Substitutions in a minibinder against an HTH LytTR-type domain

The starting design is a helical minibinder of 76 residues that lies across the strands and loops of its target, an HTH LytTR-type domain-containing protein from Eubacteriales. All structures and binding effects described here are computed, not measured.

Target sequence: MKLFLSKKEDLTETEIEIRYREENEEFNEILSLVRSVGERLIGIRDNGDEQVLSSSGILYFEAVERYVFAYGMSDVFKVRNTLYDLEERFKSSSFVRISKSLLVNICAVRRIVPENGRRLKLILNNGEALIVSRGYVSDLKAAIGMKGEKR

Starting binder sequence: MDDRFRRARAEFDRYFDEQLAEARREGLTPEQVEEVERRVRKTLENYGQSEELIENYVPLAVKRFQLLAAEGKREQ

This is the structural model for those sequences.
């Protein structure tokens, strides 16, 4: 396996190109590692212990005060990222911004119902209800159309 | 319209704000955690939330409270 690194200051994000002849074990292992870069983050418990989290297990992120929390089905963790960082990191995934304080995993949404004031209400897999702020409804609708895309 | 969960959350989040100042100064006791749990559960019940929601959400709300209390303590 050869590794080529090319620094380009005009890039807006890191690019990865995998050149391969066959989908062999080496290729699949590399692809799995690359895909996992955006799928894991460190969660912090109330006693300060750190845990590796999979983004697939997260229902949503919420900014409360100066902190960002990750909500799973049965647990809550603090994360060191900002909502902006998380939104950028997960921009090609199932996470979408629904307000100034909320970034939701649309795969965790059980139901979407109309709400007053041109807003939407999301009912999550745990029964929680989140409100999509008026200015974020278009972003949510676009993300729903992209949720079923497979790459 | 049915925004009862949102109103319940607003109510116990105000209760959290009242409790966090003391917990951050003096530390969080098991008794305070139990009282927070009871208050969140009672509030959700009062707003007609389903047993499924209550069982799933109450632990999350309590853990959020514990995390917020711990963050204030560590910043001192």
């Amino acid at each position: 396996m050869k590794l080529f690194l090319s620094k380009k200051e005009d890039l807006t994000e890191t690019e990865i190109e995998i050149r391969y002849r066959e989908e062999n074990e080496e290729f699949n292992e590399i692809l799995s590692l690359v895909r996992s870069v955006g799928e894991r983050l460190i969660g912090i418990r109330d006693n300060g212990d750190e845990q590796v989290l999979s983004s697939s297990g997260i229902l949503y992120f919420e900014a409360v005060e100066r902190y960002v929390f990750a909500y799973g089905m049965s647990d809550v963790f603090k994360v060191r990222n900002t909502l902006y960082d998380l939104e950028e990191r997960f921009k090609s995934s199932s996470f979408v911004r629904i307000s100034k304080s909320l970034l939701v995993n649309i795969c965790a949404v059980r139901r979407i119902v109309p709400e007053n004031g041109r807003r939407l209400k999301l009912i999550l897999n745990n029964g929680e209800a989140l409100i999509v702020s008026r200015g974020y409804v278009s972003d949510l609708k676009a993300a729903i159309g992209m949720k079923g895309e497979k790459r | 319209m049915d925004d009862r969960f949102r109103r319940a959350r607003a109510e116990f989040d105000r209760y959290f704000d009242e409790q966090l100042a003391e917990a951050r100064r003096e530390g969080l006791t098991p008794e305070q955690v139990e009282e927070v749990e009871r208050r969140v559960r009672k509030t959700l019940e009062n707003y007609g939330q389903s047993e499924e929601l209550i069982e799933n959400y109450v632990p999350l709300a309590v853990k959020r409270f514990q995390l917020l209390a711990a963050e204030g303590k560590r910043e001192q």

The binder's third helix supplies most of the interface. Its L60, L67 and L68 cover a largely nonpolar patch that includes target V64, F69 and V76, while E52, K63 and E71 form salt bridges around it. From the first helix, R9 pairs with target E62 and E128, and R24 with target E65. Residues belong to the binder unless labeled as the target's, and each design is compared with its parent, the best design so far.

The first design combines F5K and Y57W and is computed to be unfavorable. Both original rings rest against target E128, and the variant has no reliable pose. Lysine removes one ring and tryptophan enlarges the other, so either could disturb the fit.

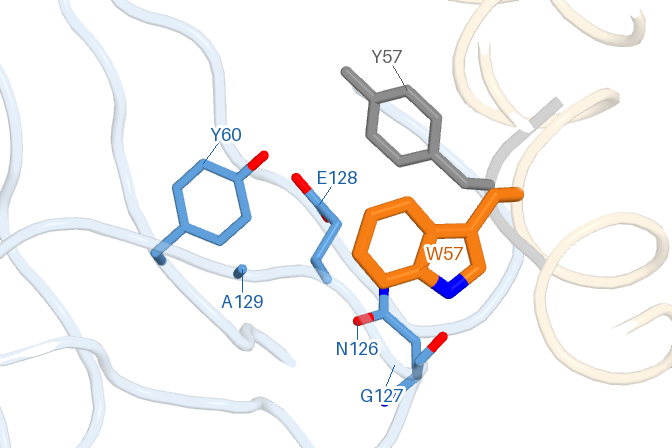
Y57W overlaid on the parent's pose near target Y60 and E128, with the old side chain gray, the new one orange and target residues blue. Throughout, dashed lines are the polar contacts of just the one model drawn; some don't hold up in repeat predictions, and the text doesn't count them.

L67A with E71M is predicted to weaken binding. In the parent, L67 nestles among target R45, D46, F69, V76 and F77, and E71 pairs with target K78. Alanine probably leaves a gap and methionine cannot form the salt bridge, which may be why no clear binding mode emerges.

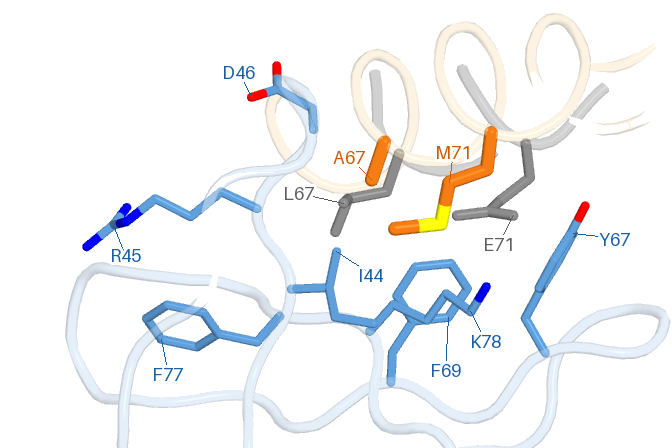
L67A and E71M with target R45, F69, F77 and K78.

N56L with E75L is predicted to be harmful. N56 hydrogen-bonds to the backbone of target N126, and E75 to target Y67. A leucine side chain can make neither bond, and the variant's placement is uncertain.

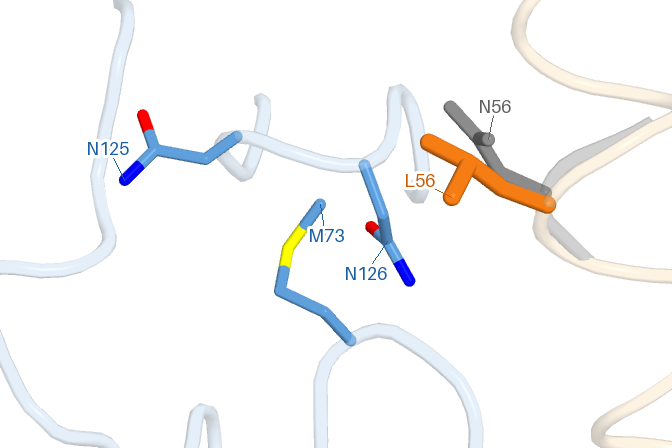
N56L overlaid on the parent's pose near target M73, N125 and N126.

On its own, R9N is computed to be unfavorable. Arginine reaches the carboxylates of target E62 and E128, whereas asparagine is short and neutral. No dependable pose is found, suggesting that this acidic site needs the charge, the reach or both.

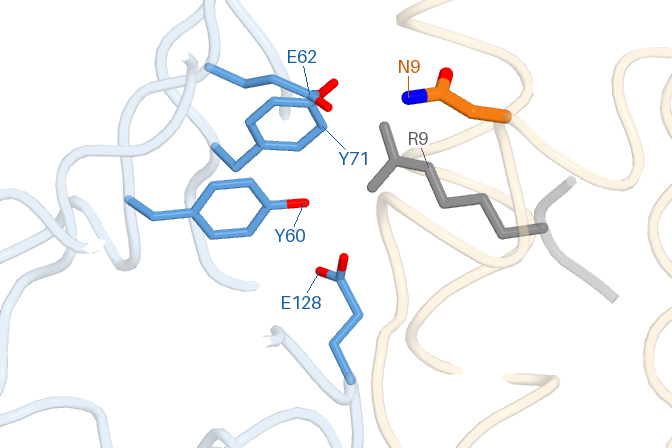
R9N overlaid on the parent's pose near target E62 and E128.

K63Q with E71F is predicted to strengthen binding greatly, and this design becomes the parent. Q63 gives up a salt bridge with target D75 for hydrogen bonds to the backbone of target S74 and V76. F71 loses the salt bridge with target K78 but lies against target R45, Y67 and K78, and its backbone hydrogen-bonds to that tyrosine. R64 also gains a salt bridge with target E62 and contact with target V64. Exposed charge pairs may be worth less here than backbone bonds and aromatic packing, although the gain cannot be divided between the substitutions.

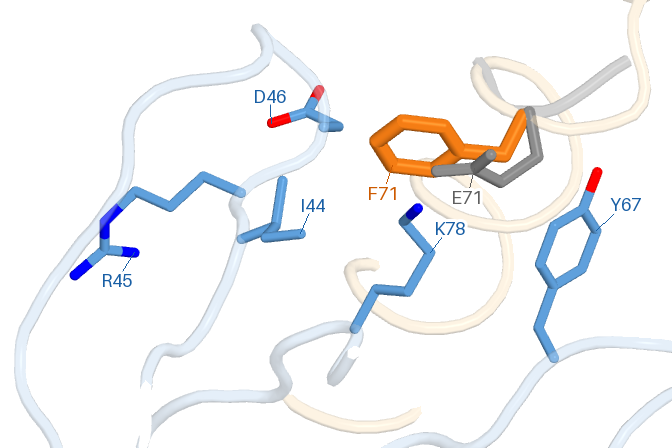
E71F with target R45, Y67 and K78.

Q66Y is predicted to be very damaging. Glutamine lies against target D46, and with tyrosine the binder cannot be placed reliably. The rigid ring may be too bulky beside this target loop.

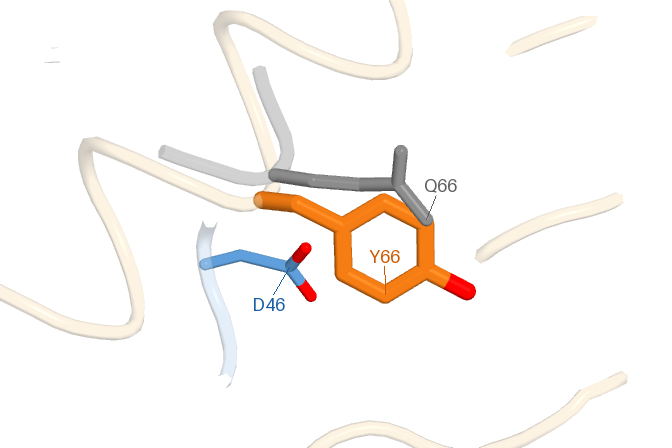
Q66Y beside target D46.

E75D is predicted to be tolerated, with no clear change, and is not kept. E75 has no persistent contact in this parent, while aspartate pairs with target R66 and hydrogen-bonds to target Y67. Losses elsewhere may cancel these gains, as R64 leaves target E62 and V64, and F71 leaves target R45.

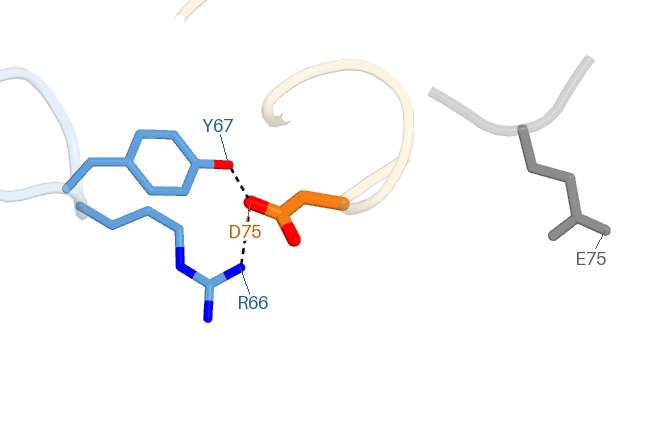
E75D near target R66 and Y67, with the parent overlaid on the new pose.

Q63F is computed to be strongly unfavorable. Phenylalanine has no amide with which to bond to the backbone of target S74 and V76, and the pose becomes uncertain. This edge of the target appears to need a polar partner.

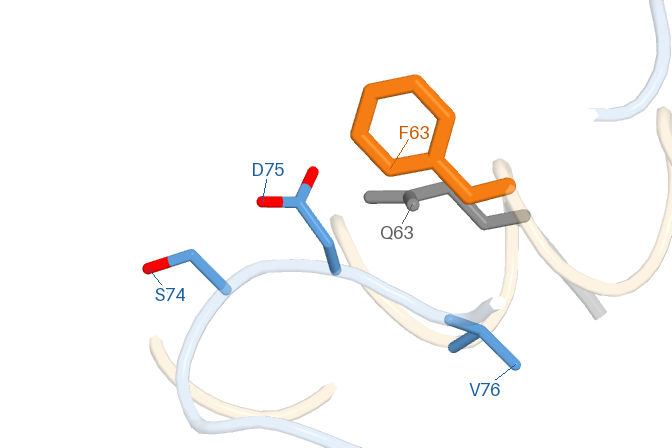
Q63F overlaid on the parent's pose near target S74, D75 and V76.

Together, E35Q and A69V are predicted to be helpful, and both pass into the parent. Neither position, in the second and third helices respectively, makes lasting contact with the target before or after, and R64 loses its contacts with target E62 and V64. The contacts do not explain the gain.

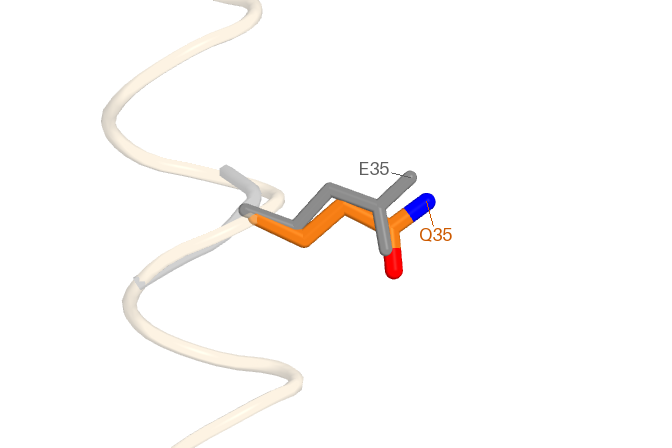
E35Q, with no target residue near enough to draw.

L67Y with A70K is predicted to weaken binding sharply, leaving no convincing pose. Tyrosine may overfill the space that L67 occupies beside target F69, V76 and F77. Lysine might seem a match for target D46, but alanine already touches that residue, so room may be scarce.

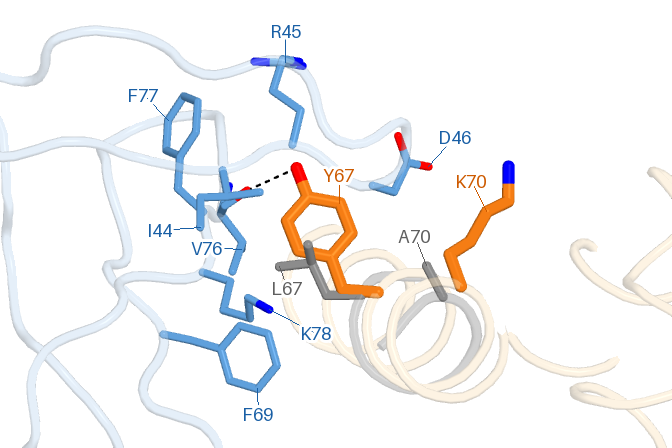
L67Y and A70K with target D46, F69, V76 and F77.

V36A, in the second helix, is predicted to be advantageous and is carried forward. Neither side chain engages the target, yet R64 recovers its contacts with target E62 and V64, and L68 now meets target Y67. A smaller residue may let the helices settle differently, which would be an indirect effect.

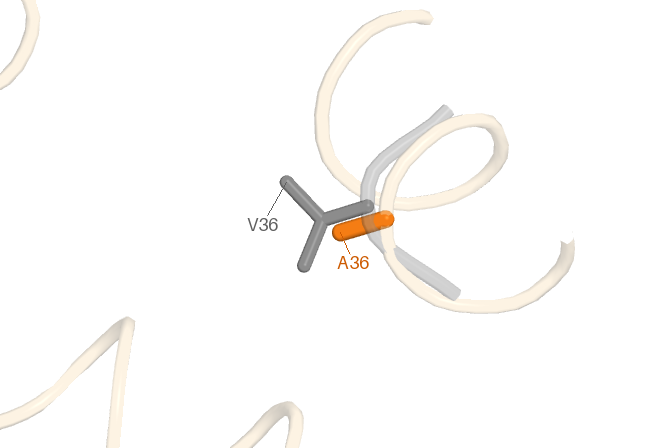
V36A, with no target residue near enough to draw.

The combination of D3M and Q63I is predicted to be very harmful. D3 only grazes target K121 and I131, whereas Q63 makes backbone hydrogen bonds that isoleucine's side chain cannot. The earlier Q63F result makes position 63 the likelier cause of the uncertain pose, though D3M may contribute.

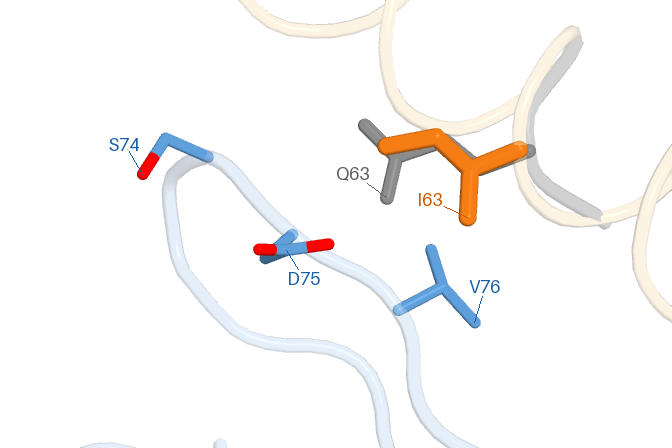
Q63I with target S74, D75 and V76.

R9F with N56Q is computed to be highly unfavorable. Phenylalanine forfeits the salt bridges to target E62 and E128 and finds no stable contact in return. Glutamine, one methylene longer than asparagine, loses the backbone bond to target N126 and only brushes that residue and target M73. The salt bridge from E52 to target R110 also disappears.

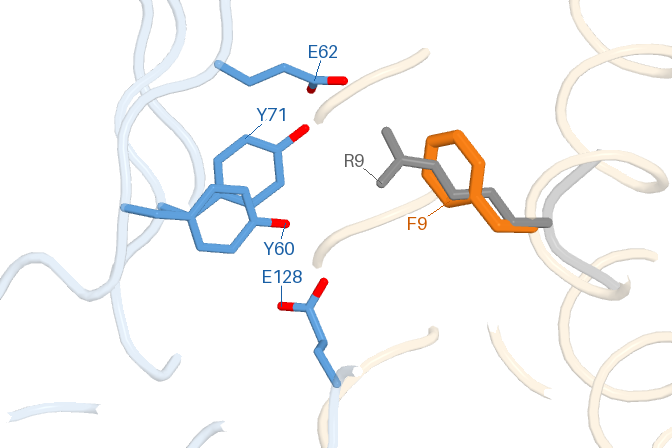
R9F with target Y60, E62, Y71 and E128.

P59N with A70R is predicted to be severely damaging, and no pose is well defined. P59 has only glancing contact with target S74, but replacing a proline could alter the shape of the third helix. Arginine at position 70 may crowd target D46, as proposed for lysine, though neither is tested alone.

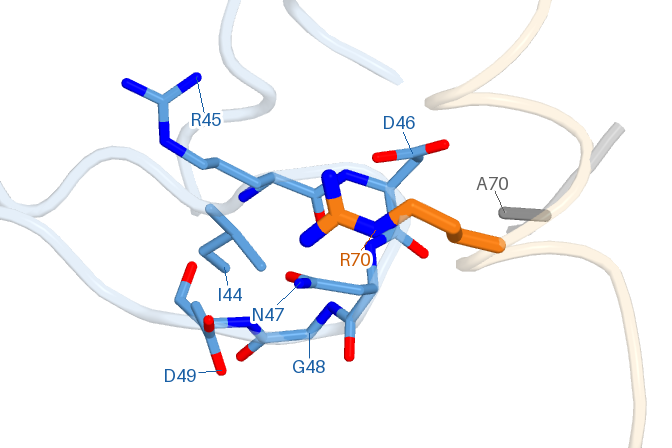
A70R overlaid on the parent's pose near target D46, N47 and D49.

Q63K with F71A is predicted to weaken binding greatly. Lysine restores the salt bridge with target D75 and keeps the backbone bond to target S74, but loses the one to target V76. Alanine still touches target Y67 but no longer reaches target I44 or K78 as the ring does in this parent, and N56 loses its packing against target N126. The recovered charge pair apparently cannot make up for these losses.

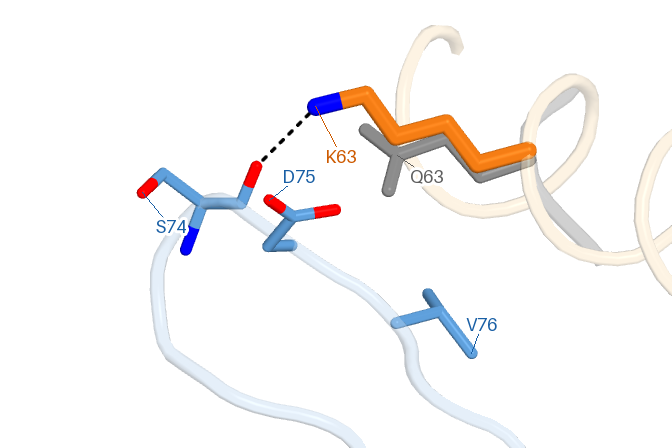
Q63K with target S74, D75 and V76.

R6Q, in the first helix, is computed to be favorable and joins the parent. Arginine sits close to the like charge of target R119. Glutamine presumably relieves that repulsion while keeping contact with target I131 and adding a hydrogen bond to the backbone of target A129. D3 also gains a salt bridge with target K121.

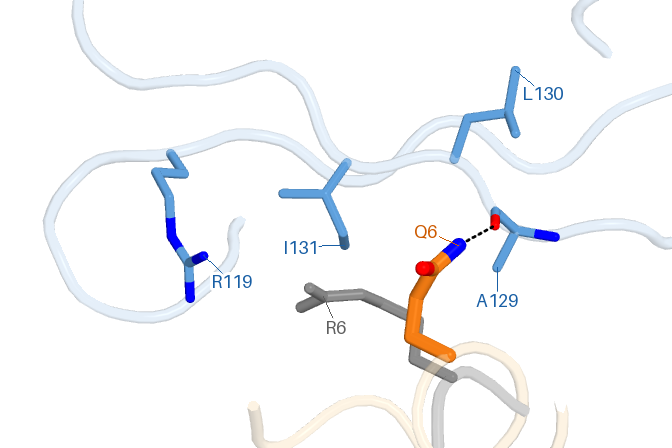
R6Q with target R119, A129 and I131.

Made in this new parent, E75D is predicted to be harmless but no improvement, so glutamate stays. Both acids pair with target R66 and hydrogen-bond to target Y67. The additional packing of the longer glutamate seems to matter little.

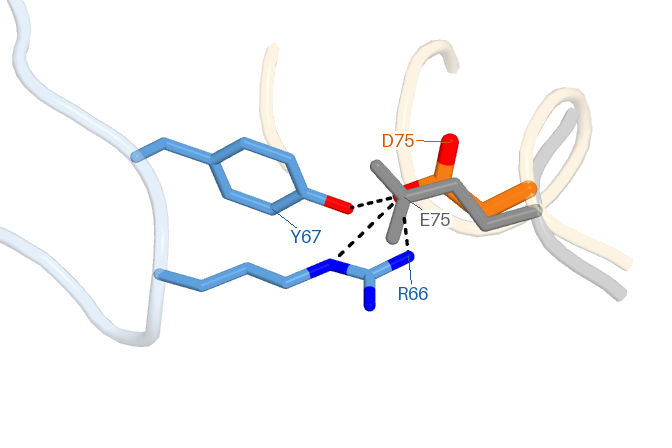
E75D with target R66 and Y67.

A23L with E75D is computed to be strongly unfavorable. Position 23, in the first helix, holds no contact with the target as either residue. D75 now fails to engage target R66 and Y67, D2 loses a hydrogen bond to target N116, and L68 parts from target Y67. Since E75D alone is tolerated in the same parent, the result points to A23L, alone or in combination, perhaps because its bulk shifts the helices.

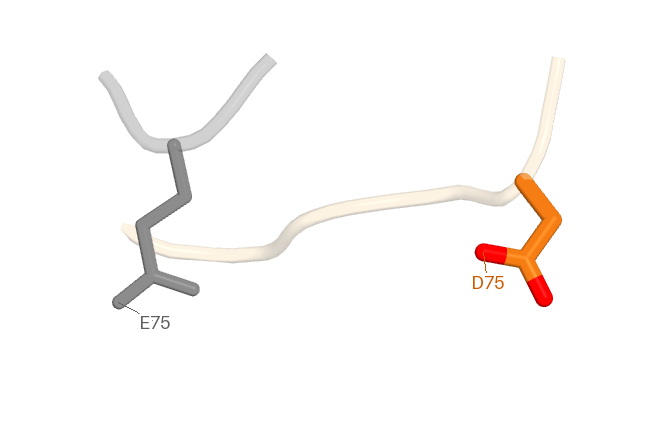
E75D with the parent overlaid on the new pose and no target residue near enough to draw.

The best design overall carries R6Q, E35Q, V36A, K63Q, A69V and E71F. Its interface is modelled with confidence, and it is computed to be far more favorable than the start.

Final binder sequence: MDDRFQRARAEFDRYFDEQLAEARREGLTPEQVEQAERRVRKTLENYGQSEELIENYVPLAVQRFQLLVAFGKREQ

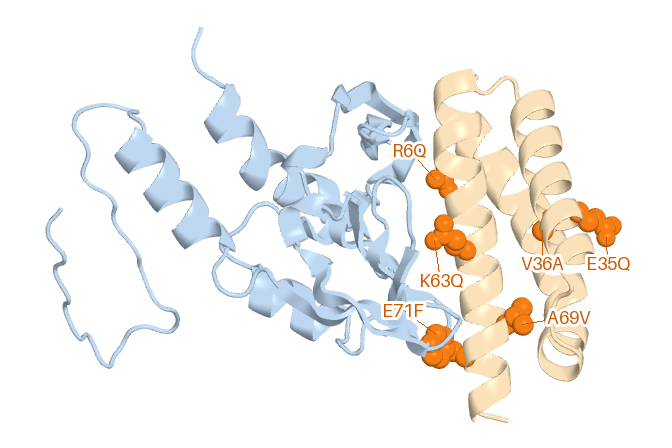
The final complex, with the target pale blue, the binder pale orange and side chains that differ from the start as orange spheres.

Against this target, the predictions favor a helix that lays L60, L67 and L68 over the patch around target V64, F69 and V76. They favor glutamine at 63, bonding to the target backbone, together with an aromatic ring at 71 beside target Y67 and K78. Amides also suit positions 6 and 56, where they meet the backbone of target A129 and N126. Arginine suits position 9, opposite target E62, and either acid serves at 75, opposite target R66. Positions away from the interface matter too, with alanine preferred to valine at 36.

The predictions disfavor a positive charge at 6, loss of the arginine at 9, a nonpolar residue at 63 and a bulky ring at 66. With less certainty, because the evidence comes from paired substitutions, they also argue against shrinking or enlarging L67, placing long basic side chains at 70 and adding bulk at 23.